# Mutating a minibinder against a Bacillus barstar family protein

The target is a barstar family protein from Bacillus.

Target sequence: MIEIEQKIKTLNEPFVHLVITDEIYELTKINFKDTFKYILIDGKKCMDVESLFNEFSTKMEFPDYFGRNWSAFDECINDLSWLSAQGYVMFISDVDQVLVKEDKDFRILMGILYDCCEEWLQGREYGEFITIPCPFHIILHSNMKIGSHTISRLKQIGIEEIDIIK

Starting binder sequence: MAFLFLIAGASERLRELLEEVYDEVRSRYFESFDEQYRAINDLFAAVKEEMGDDLSRSDKSALRRFRRFMLLQALEEDQ

The predicted pose of the binder on its target:
């Protein structure tokens, strides 16, 4: 876990990490800077699009006017003015369960998440939501038994280089 | 108007390439969402390759926004 602690503080790729472990509790013990926001997404609560929007809006405190569609989701995750921090770490447990029967939506979600990391890296100096560059890292988790399936699923949607830790 | 927001901050060269990509995708018949999804991503990869080192920070942001818009449009049409 020391390796991941070092990676999540940088403004350098990779920004999305896959941890395959049966010891998920150890991931919750990662030391973060006090100025970072740690976001815990329960993948078991994200099995369909509506449930996913519930989990993300709750854990990331999306505004009450959140429109509950992918465009609104994309806007919210790239704003976070209500969760100001010097960095963000999003932990998605049991990512194999995320949108498990909805592959088209899973492709969209993962694209938004990867783009989000790049957007926060660059910062935004135009439009309605101005942001300052900061690290945004995503830790995807799967148990050992299902890890190879998770890797295959990510590759099927075009993510060919996956930063697998351990 | 939505189009103008999507290309805000993009260089003239990138805007021309993005318009070509949009026209190409909208003029083609796709048998499936999977085919359209892959075609869009391939075209955007080609744009990045053509721009090379000429992609400014604003260009990269516009490229991401425009690709996202097209993929979401494709998903909605598949519904």
């Amino acid at each position: 876990m020391i390796e991941i602690e070092q990676k999540i503080k940088t403004l350098n790729e990779p920004f999305v990490h896959l941890v395959i472990t049966d010891e998920i509790y150890e991931l919750t013990k990662i030391n973060f800077k006090d100025t970072f926001k740690y976001i815990l997404i329960d993948g078991k609560k994200c099995m369909d699009v509506e449930s996913l929007f519930n989990e993300f809006s709750t854990k990331m405190e999306f505004p009450d006017y959140f429109g509950r569609n992918w465009s609104a989701f994309d806007e919210c995750i790239n704003d976070l003015s209500w969760l100001s921090a010097q960095g963000y770490v999003m932990f998605i447990s049991d990512v194999d369960q995320v949108l498990v029967k909805e592959d088209k939506d899973f492709r969209i979600l993962m694209g938004i998440l990867y783009d989000c990391c790049e957007e926060w890296l660059q910062g935004r100096e135009y439009g309605e939501f101005i942001t300052i560059p900061c690290p945004f890292h995503i830790i995807l988790h799967s148990n050992m038994k299902i890890g190879s399936h998770t890797i295959s699923r990510l590759k099927q949607i075009g993510i060919e280089e996956i930063d697998i830790i351990k | 108007m939505a189009f103008l927001f999507l290309i805000a901050g993009a260089s003239e060269r990138l805007r021309e390439l993005l318009e070509e990509v949009y026209d190409e995708v909208r003029s083609r018949y796709f048998e499936s969402f999977d085919e359209q999804y892959r075609a869009i991503n391939d075209l955007f990869a080609a744009v990045k390759e053509e721009m090379g080192d000429d992609l400014s920070r604003s260009d990269k942001s516009a490229l991401r926004r425009f690709r996202r818009f097209m993929l979401l449009q494709a998903l909605e049409e598949d519904q």

All structures and binding effects described here are predictions, and none is an experimental measurement.

## Phe5Tyr, Ala8Gln, Arg57Lys and Leu75Phe

Together, the binder mutations Phe5Tyr, Ala8Gln, Arg57Lys and Leu75Phe are predicted to help binding. In the binder's third helix, Leu75 rests against the target's Lys104, whereas the larger Phe75 also reaches Trp70, Asp105 and Ile108. Lys57, in the same helix, preserves the arginine's salt bridge to the target's Glu125 and adds a hydrogen bond to the backbone of Gln122.

Of the loop residues, Gln8 gains contact with the target's Tyr126, while position 5 makes no lasting contact in either form. Broader coverage of the target may explain the gain, although no single mutation can be credited. This variant becomes the parent sequence, the design on which subsequent mutations are made.

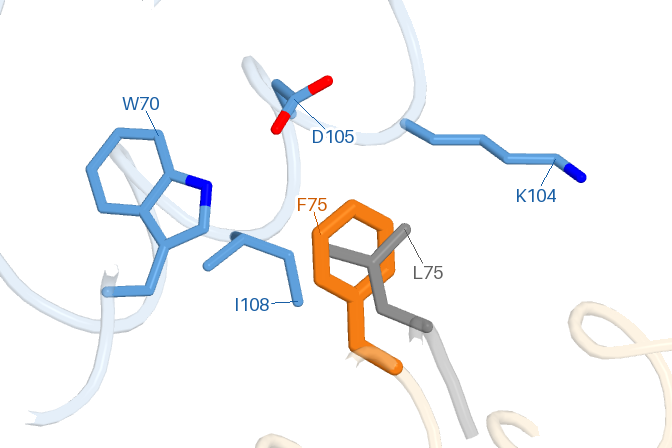
Leu75Phe beside the target's Trp70, Lys104, Asp105 and Ile108, with the old side chain in gray, the new one in orange and target residues in blue. Each close-up shows one of several predicted models, with close polar atoms joined by dashes; the discussion ignores those that don't recur across predictions.

## Phe66Val and Leu72Ile

Introduced into the binder, Phe66Val and Leu72Ile give a predicted affinity that is essentially conserved. Both lie in the third helix, where position 66 stays clear of the target. Ile72 keeps the leucine's contact with the target's Trp70 but exchanges Ile108 for Ile112, suggesting that this hydrophobic patch accepts either isomer.

Nearby, the binder's Arg68 gains a salt bridge to the target's Asp74, while Arg67 loses its bridge to Asp115. Gains and losses appear to balance, and the parent sequence is retained.

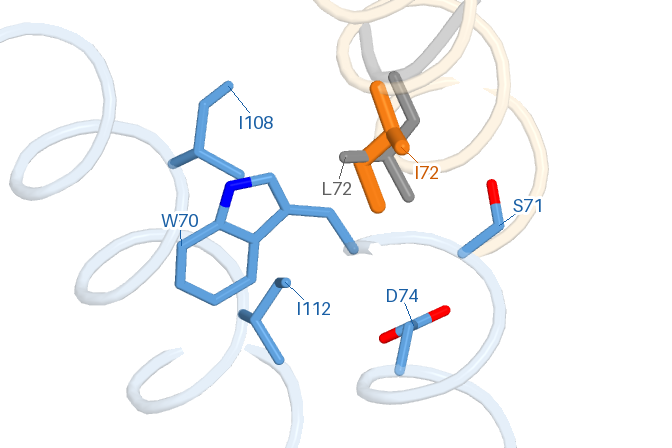
Leu72Ile with the target's Trp70, Ser71, Asp74, Ile108 and Ile112.

## Tyr37Ile and Arg64His

Grafting Tyr37Ile and Arg64His onto the parent sequence greatly loosens its predicted grip on the target. In the parent, Tyr37 of the second helix lies against the target's Arg107. Arg64 of the third helix runs along the target's Asp115, Glu118 and Glu119, forming a salt bridge with the last.

The variant cannot be placed reliably on the target, so its contacts are unknown. Isoleucine lacks the flat face that tyrosine offers an arginine, and the rigid histidine ring may fit the acidic surface poorly. Either could be responsible, and neither mutation is kept.

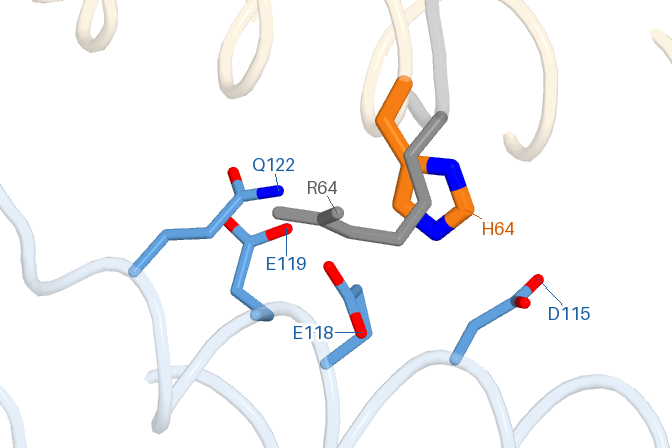
Arg64His with the target's Asp115, Glu118, Glu119 and Gln122.

## Tyr5Glu and Asp78Asn

The combination of Tyr5Glu and Asp78Asn is predicted to hurt binding severely, leaving no dependable model of the complex. Asp78, near the end of the binder's third helix, forms a salt bridge with the target's Lys104 that neutral asparagine cannot reproduce.

The loop residue Tyr5 has no persistent contact with the target, but exchanging its ring for a charge could disturb the binder itself. The contacts do not settle the cause, and the parent sequence stands.

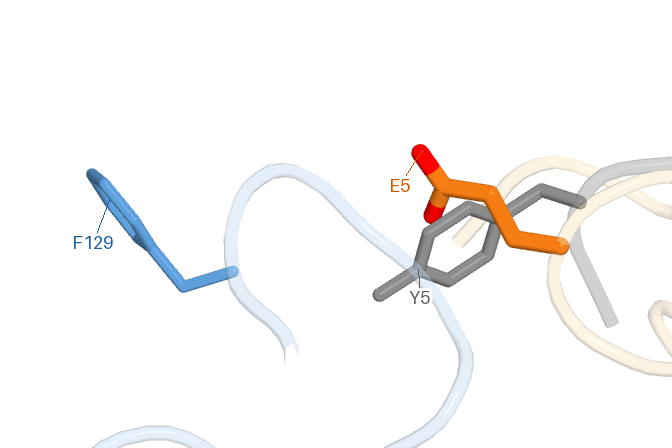
Tyr5Glu with the target's Phe129.

## Arg64Tyr

Introduced alone, Arg64Tyr gives a predicted affinity that is badly compromised, with no trustworthy binding orientation. The mutation removes the binder's salt bridge to the target's Glu119 and puts a broad ring where a flexible chain lay along Asp115 and Glu118.

Here the effect belongs to one position. Charge and shape change together, however, so the result does not show that a positive charge is required; the ring may simply be hard to accommodate against the target's helix. The mutation is discarded.

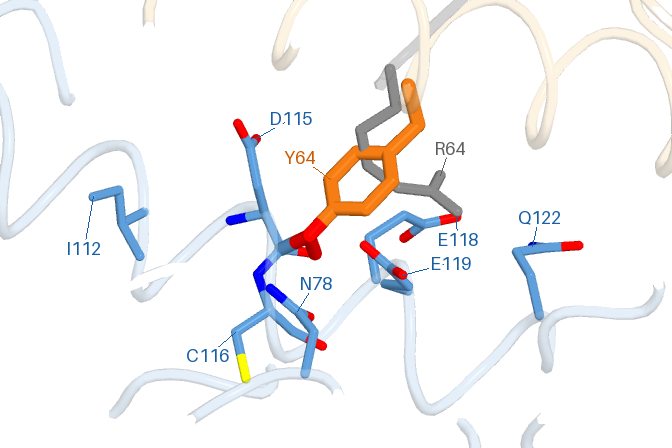
Arg64Tyr with target residues including Ile112, Asp115, Glu118, Glu119 and Gln122.

## Phe33Leu and Phe75Tyr

Placing Phe33Leu and Phe75Tyr in the parent sequence sharply weakens its modelled hold on the target. In the parent, Phe33 of the second helix only grazes the target's Lys104, Arg107 and Ile108, while Phe75 sits against Trp70, Lys104, Asp105 and Ile108.

No reliable complex emerges for the variant. Tyrosine adds a hydroxyl that may be costly to bury at this partly hydrophobic site, and the smaller Leu33 may withdraw support from the same region. The two effects cannot be separated, and the parent is unchanged.

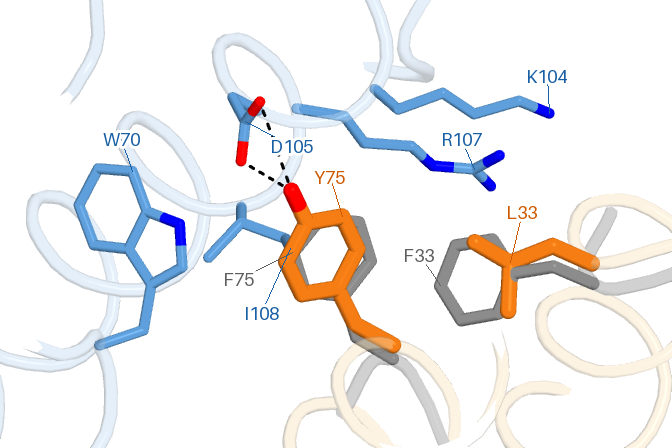
Phe75Tyr and Phe33Leu with the target's Trp70, Lys104, Asp105, Arg107 and Ile108.

## Val21Ala and Asp78Ser

The Val21Ala and Asp78Ser pair is predicted to help binding. Position 21, in the binder's first helix, is away from the target before and after. Ser78 gives up the aspartate's salt bridge to the target's Lys104 without forming a stable replacement, and a hydrogen bond from the binder's Glu76 to the target's Ser71 also disappears.

The contacts therefore do not explain the improvement. They do indicate that the bridge from position 78 is dispensable, so its loss is an unlikely sole explanation for the Tyr5Glu and Asp78Asn result. Both mutations enter the parent sequence.

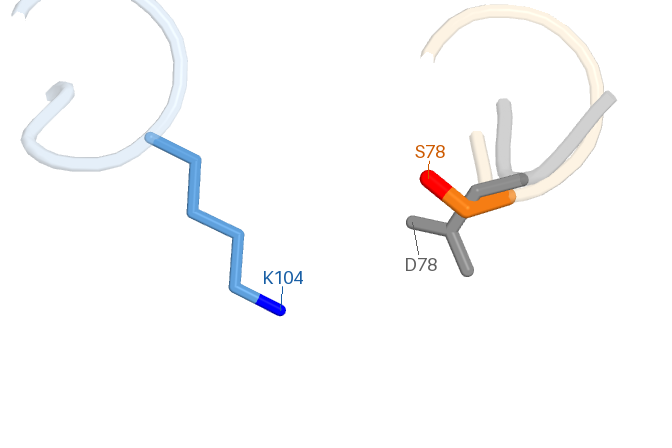
Asp78Ser with the target's Lys104.

## Asn41Glu and Phe75Leu

With Asn41Glu and Phe75Leu, the binder's predicted affinity is improved. Position 41, in the second helix, makes no sustained contact as either residue. The restored Leu75 touches the target's Lys104 and Ile108 but gives up Trp70 and Asp105.

Meanwhile, the binder's Phe33 settles against the target's Lys104 and Tyr37 reaches Ile108, although Arg38 now lies near the similarly charged Arg107 and Arg64 loses some packing. The smaller leucine may let the second helix sit closer. In any case, an aromatic ring is evidently unnecessary at position 75. This variant becomes the parent sequence.

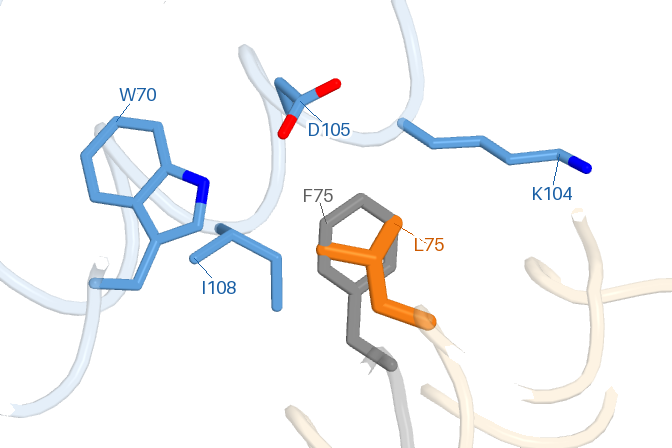
Phe75Leu with the target's Trp70, Lys104, Asp105 and Ile108.

## Tyr5Phe and Tyr37Phe

Grafting Tyr5Phe and Tyr37Phe onto the parent sequence markedly loosens its predicted grip. Each mutation removes only a hydroxyl group. The binder's Phe37 still lies against the target's Arg107 but no longer reaches Ile108, and position 5 loses a faint contact with the target's Glu75.

Contacts also shift along the binder's third helix, where Ser61 and Arg65 replace Ser58 against the target's Tyr126. These modest changes do not account well for so large a loss, and it is unclear which hydroxyl matters. Both tyrosines stay.

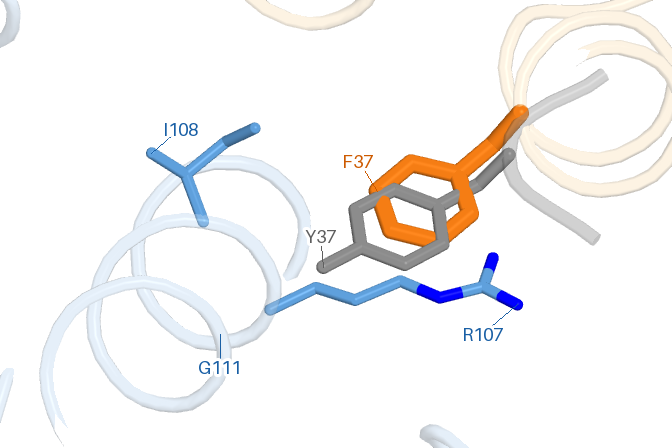
Tyr37Phe with the target's Arg107, Ile108 and Gly111.

## Lys60Leu and Leu71Ser

The mutations Lys60Leu and Leu71Ser, both in the third helix, are predicted to help binding. Lys60 only brushes the target's Gln122, whereas Leu60 packs against it. Position 71 remains in marginal contact with the target's Ile108.

The binder's Lys57 also gains packing against Gln122, and Ser61 forms a hydrogen bond to the target's Glu119 and touches Tyr126. This end of the helix seems better seated, perhaps because leucine favors helical structure and offers a compact nonpolar surface. Both mutations are carried forward, with their separate contributions unresolved.

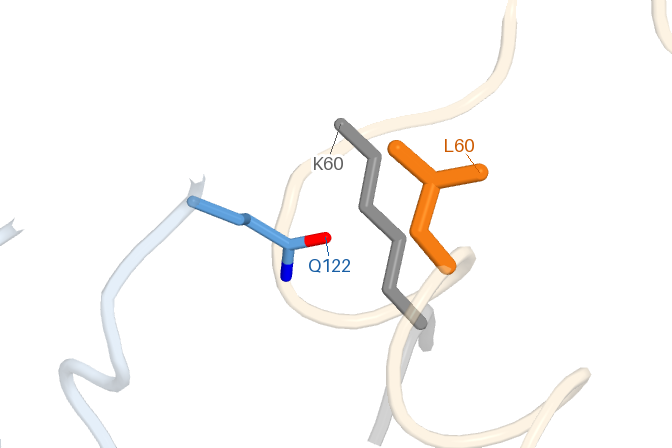
Lys60Leu with the target's Gln122.

## Arg38Asp

Introduced into the binder's second helix, Arg38Asp gives an improved predicted affinity. Arg38 places a positive charge close to the target's Arg107, whereas Asp38 forms a salt bridge with it.

Because this is the only mutation and no other contact changes, the inference is unusually direct: a repulsion has been replaced by an attraction. The variant becomes the parent sequence.

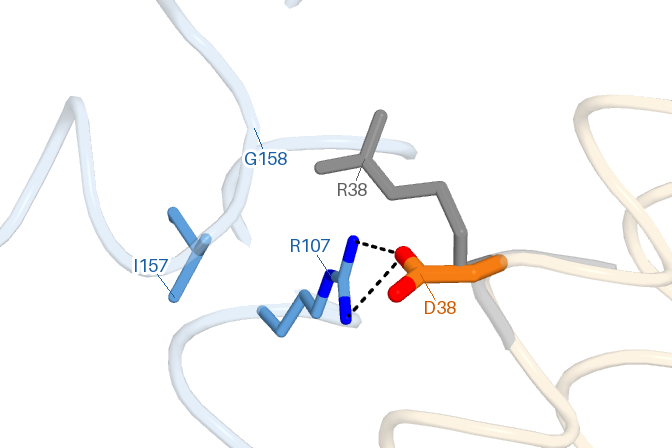
Arg38Asp with the target's Arg107, Ile157 and Gly158.

## Leu60Asn and Leu75Glu

Adding Leu60Asn and Leu75Glu to the parent sequence greatly weakens its predicted hold, and the binder's placement becomes uncertain. In this parent, Leu60 lightly touches the target's Gln122, and Leu75 rests against Lys104.

Glutamate might seem a natural partner for that lysine, but the site also includes the target's hydrophobic Trp70 and Ile108 and acidic Asp105, making it a plausibly poor place for a negative charge. Asparagine at position 60 may also destabilize the binder's helix. Neither mutation is kept.

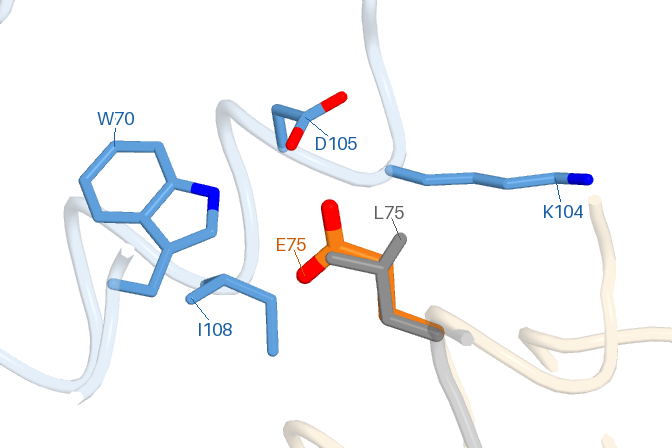
Leu75Glu, with the variant laid onto the parent's pose, beside the target's Trp70, Lys104, Asp105 and Ile108.

## Arg64Ile

The Arg64Ile mutation is predicted to be roughly neutral for binding. In the current parent, Arg64 forms salt bridges with the target's Glu118 and Glu119 and a hydrogen bond with Gln122. Isoleucine loses these but preserves the packing against Asp115, Glu118 and Glu119.

The binder's Lys48 now bridges to the target's Glu118, and Leu60 also touches that residue, perhaps compensating, while Lys57 loses some contact with Gln122 and Glu125. Compared with Arg64Tyr, this suggests that shape matters more than charge at position 64, although the two were made in different parents. With no clear gain, arginine stays.

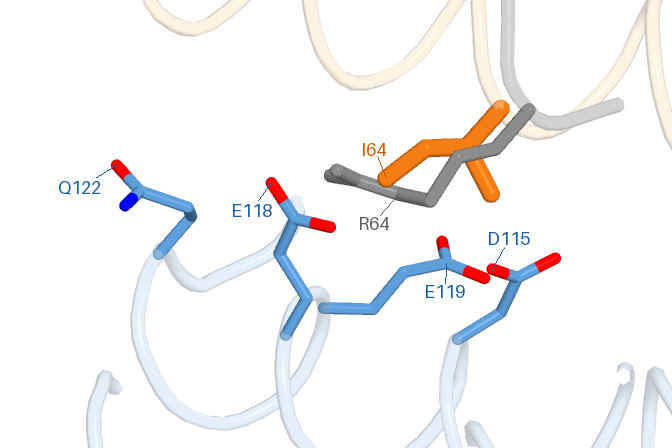
Arg64Ile with the target's Asp115, Glu118, Glu119 and Gln122.

## Phe33Glu and Asp34Lys

Together in the second helix, Phe33Glu and Asp34Lys severely compromise the predicted affinity, and no credible complex is obtained. In the parent, Phe33 covers the target's Lys104, Arg107 and Ile108, while Asp34 forms a salt bridge with Arg107.

Glu33 substitutes a charge for a hydrophobic face, and Lys34 brings a positive charge toward Arg107, the reverse of what helped at position 38. Either could contribute to the loss, and the parent sequence is retained.

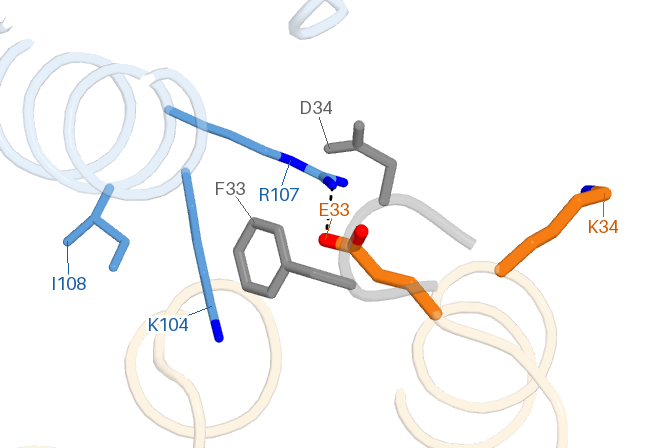
Phe33Glu and Asp34Lys with the target's Lys104, Arg107 and Ile108.

## Ser58Lys, Ser61His, Arg67Ala and Ser78Asp

Grafting Ser58Lys, Ser61His, Arg67Ala and Ser78Asp onto the parent sequence substantially loosens its predicted grip, leaving the binding orientation unresolved. All four lie in the third helix. In the parent, Ser58 skims the target's Gln122 and Tyr126, Ser61 hydrogen bonds to Glu119 and Gln122, and Arg67 forms a salt bridge with Asp115. Ser78 by now hydrogen bonds to the target's Lys104.

Larger residues at positions 58 and 61 may crowd the interface, and alanine cannot maintain the bridge to Asp115. Asp78 was tolerated in earlier parents, making it a less likely cause. None of the mutations is kept.

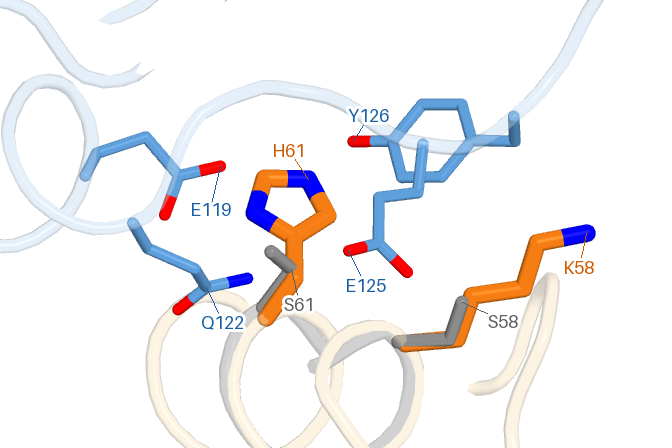
Ser61His and Ser58Lys, with the variant laid onto the parent's pose, beside the target's Glu119, Gln122, Glu125 and Tyr126.

## The resulting binder

The best design overall is the variant that introduced Arg38Asp. It carries Phe5Tyr, Ala8Gln, Val21Ala, Arg38Asp, Asn41Glu, Arg57Lys, Lys60Leu, Leu71Ser and Asp78Ser, with position 75 back at leucine. It is predicted to bind far better than the starting binder, and its interface is modelled with confidence.

Final binder sequence: MAFLYLIQGASERLRELLEEAYDEVRSRYFESFDEQYDAIEDLFAAVKEEMGDDLSKSDLSALRRFRRFMSLQALEESQ

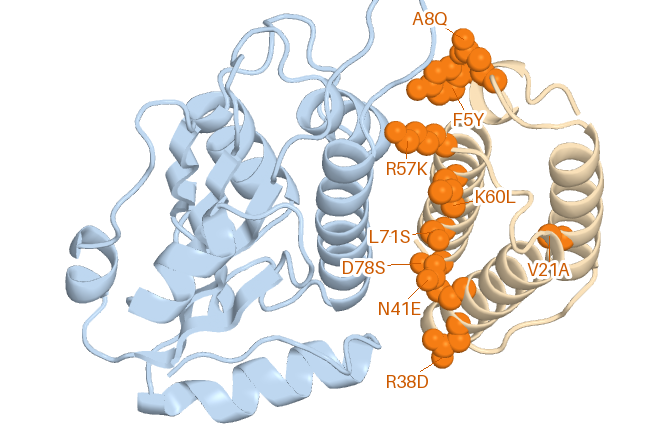
The whole final complex, with the target in pale blue, the binder in pale orange and side chains that differ from the start as orange spheres.

## What this target wants from a binder

The predictions favor a binder whose second and third helices match the target's changing surface chemistry. Around the target's Arg107, they favor acidic residues at binder positions 34 and 38, with Phe33 and Tyr37 providing aromatic packing. Arg38Asp gives the clearest evidence for this charge pairing.

Across the target's Trp70, Ile108 and Lys104, they favor nonpolar side chains: leucine or isoleucine at binder position 72, and leucine or phenylalanine at 75. Serine at 78 can hydrogen bond to Lys104, and no salt bridge appears necessary there.

Along the target's acidic stretch, the favored design pairs Arg67 and Arg68 with Asp115, Arg64 with Glu118 and Glu119, and Lys57 with Glu125, although isoleucine serves about as well at 64. The binder's small Ser61 hydrogen bonds to the target's Glu119 and Gln122, with Leu60 alongside, and Arg65 does the same with Tyr126.

The predictions argue against tyrosine at binder position 64 and positive charge facing the target's Arg107. More tentatively, since these mutations came in combinations, they disfavor histidine at 64, polar or charged residues at 33 and 75, larger side chains at 58 and 61, and replacement of the tyrosines at 5 and 37.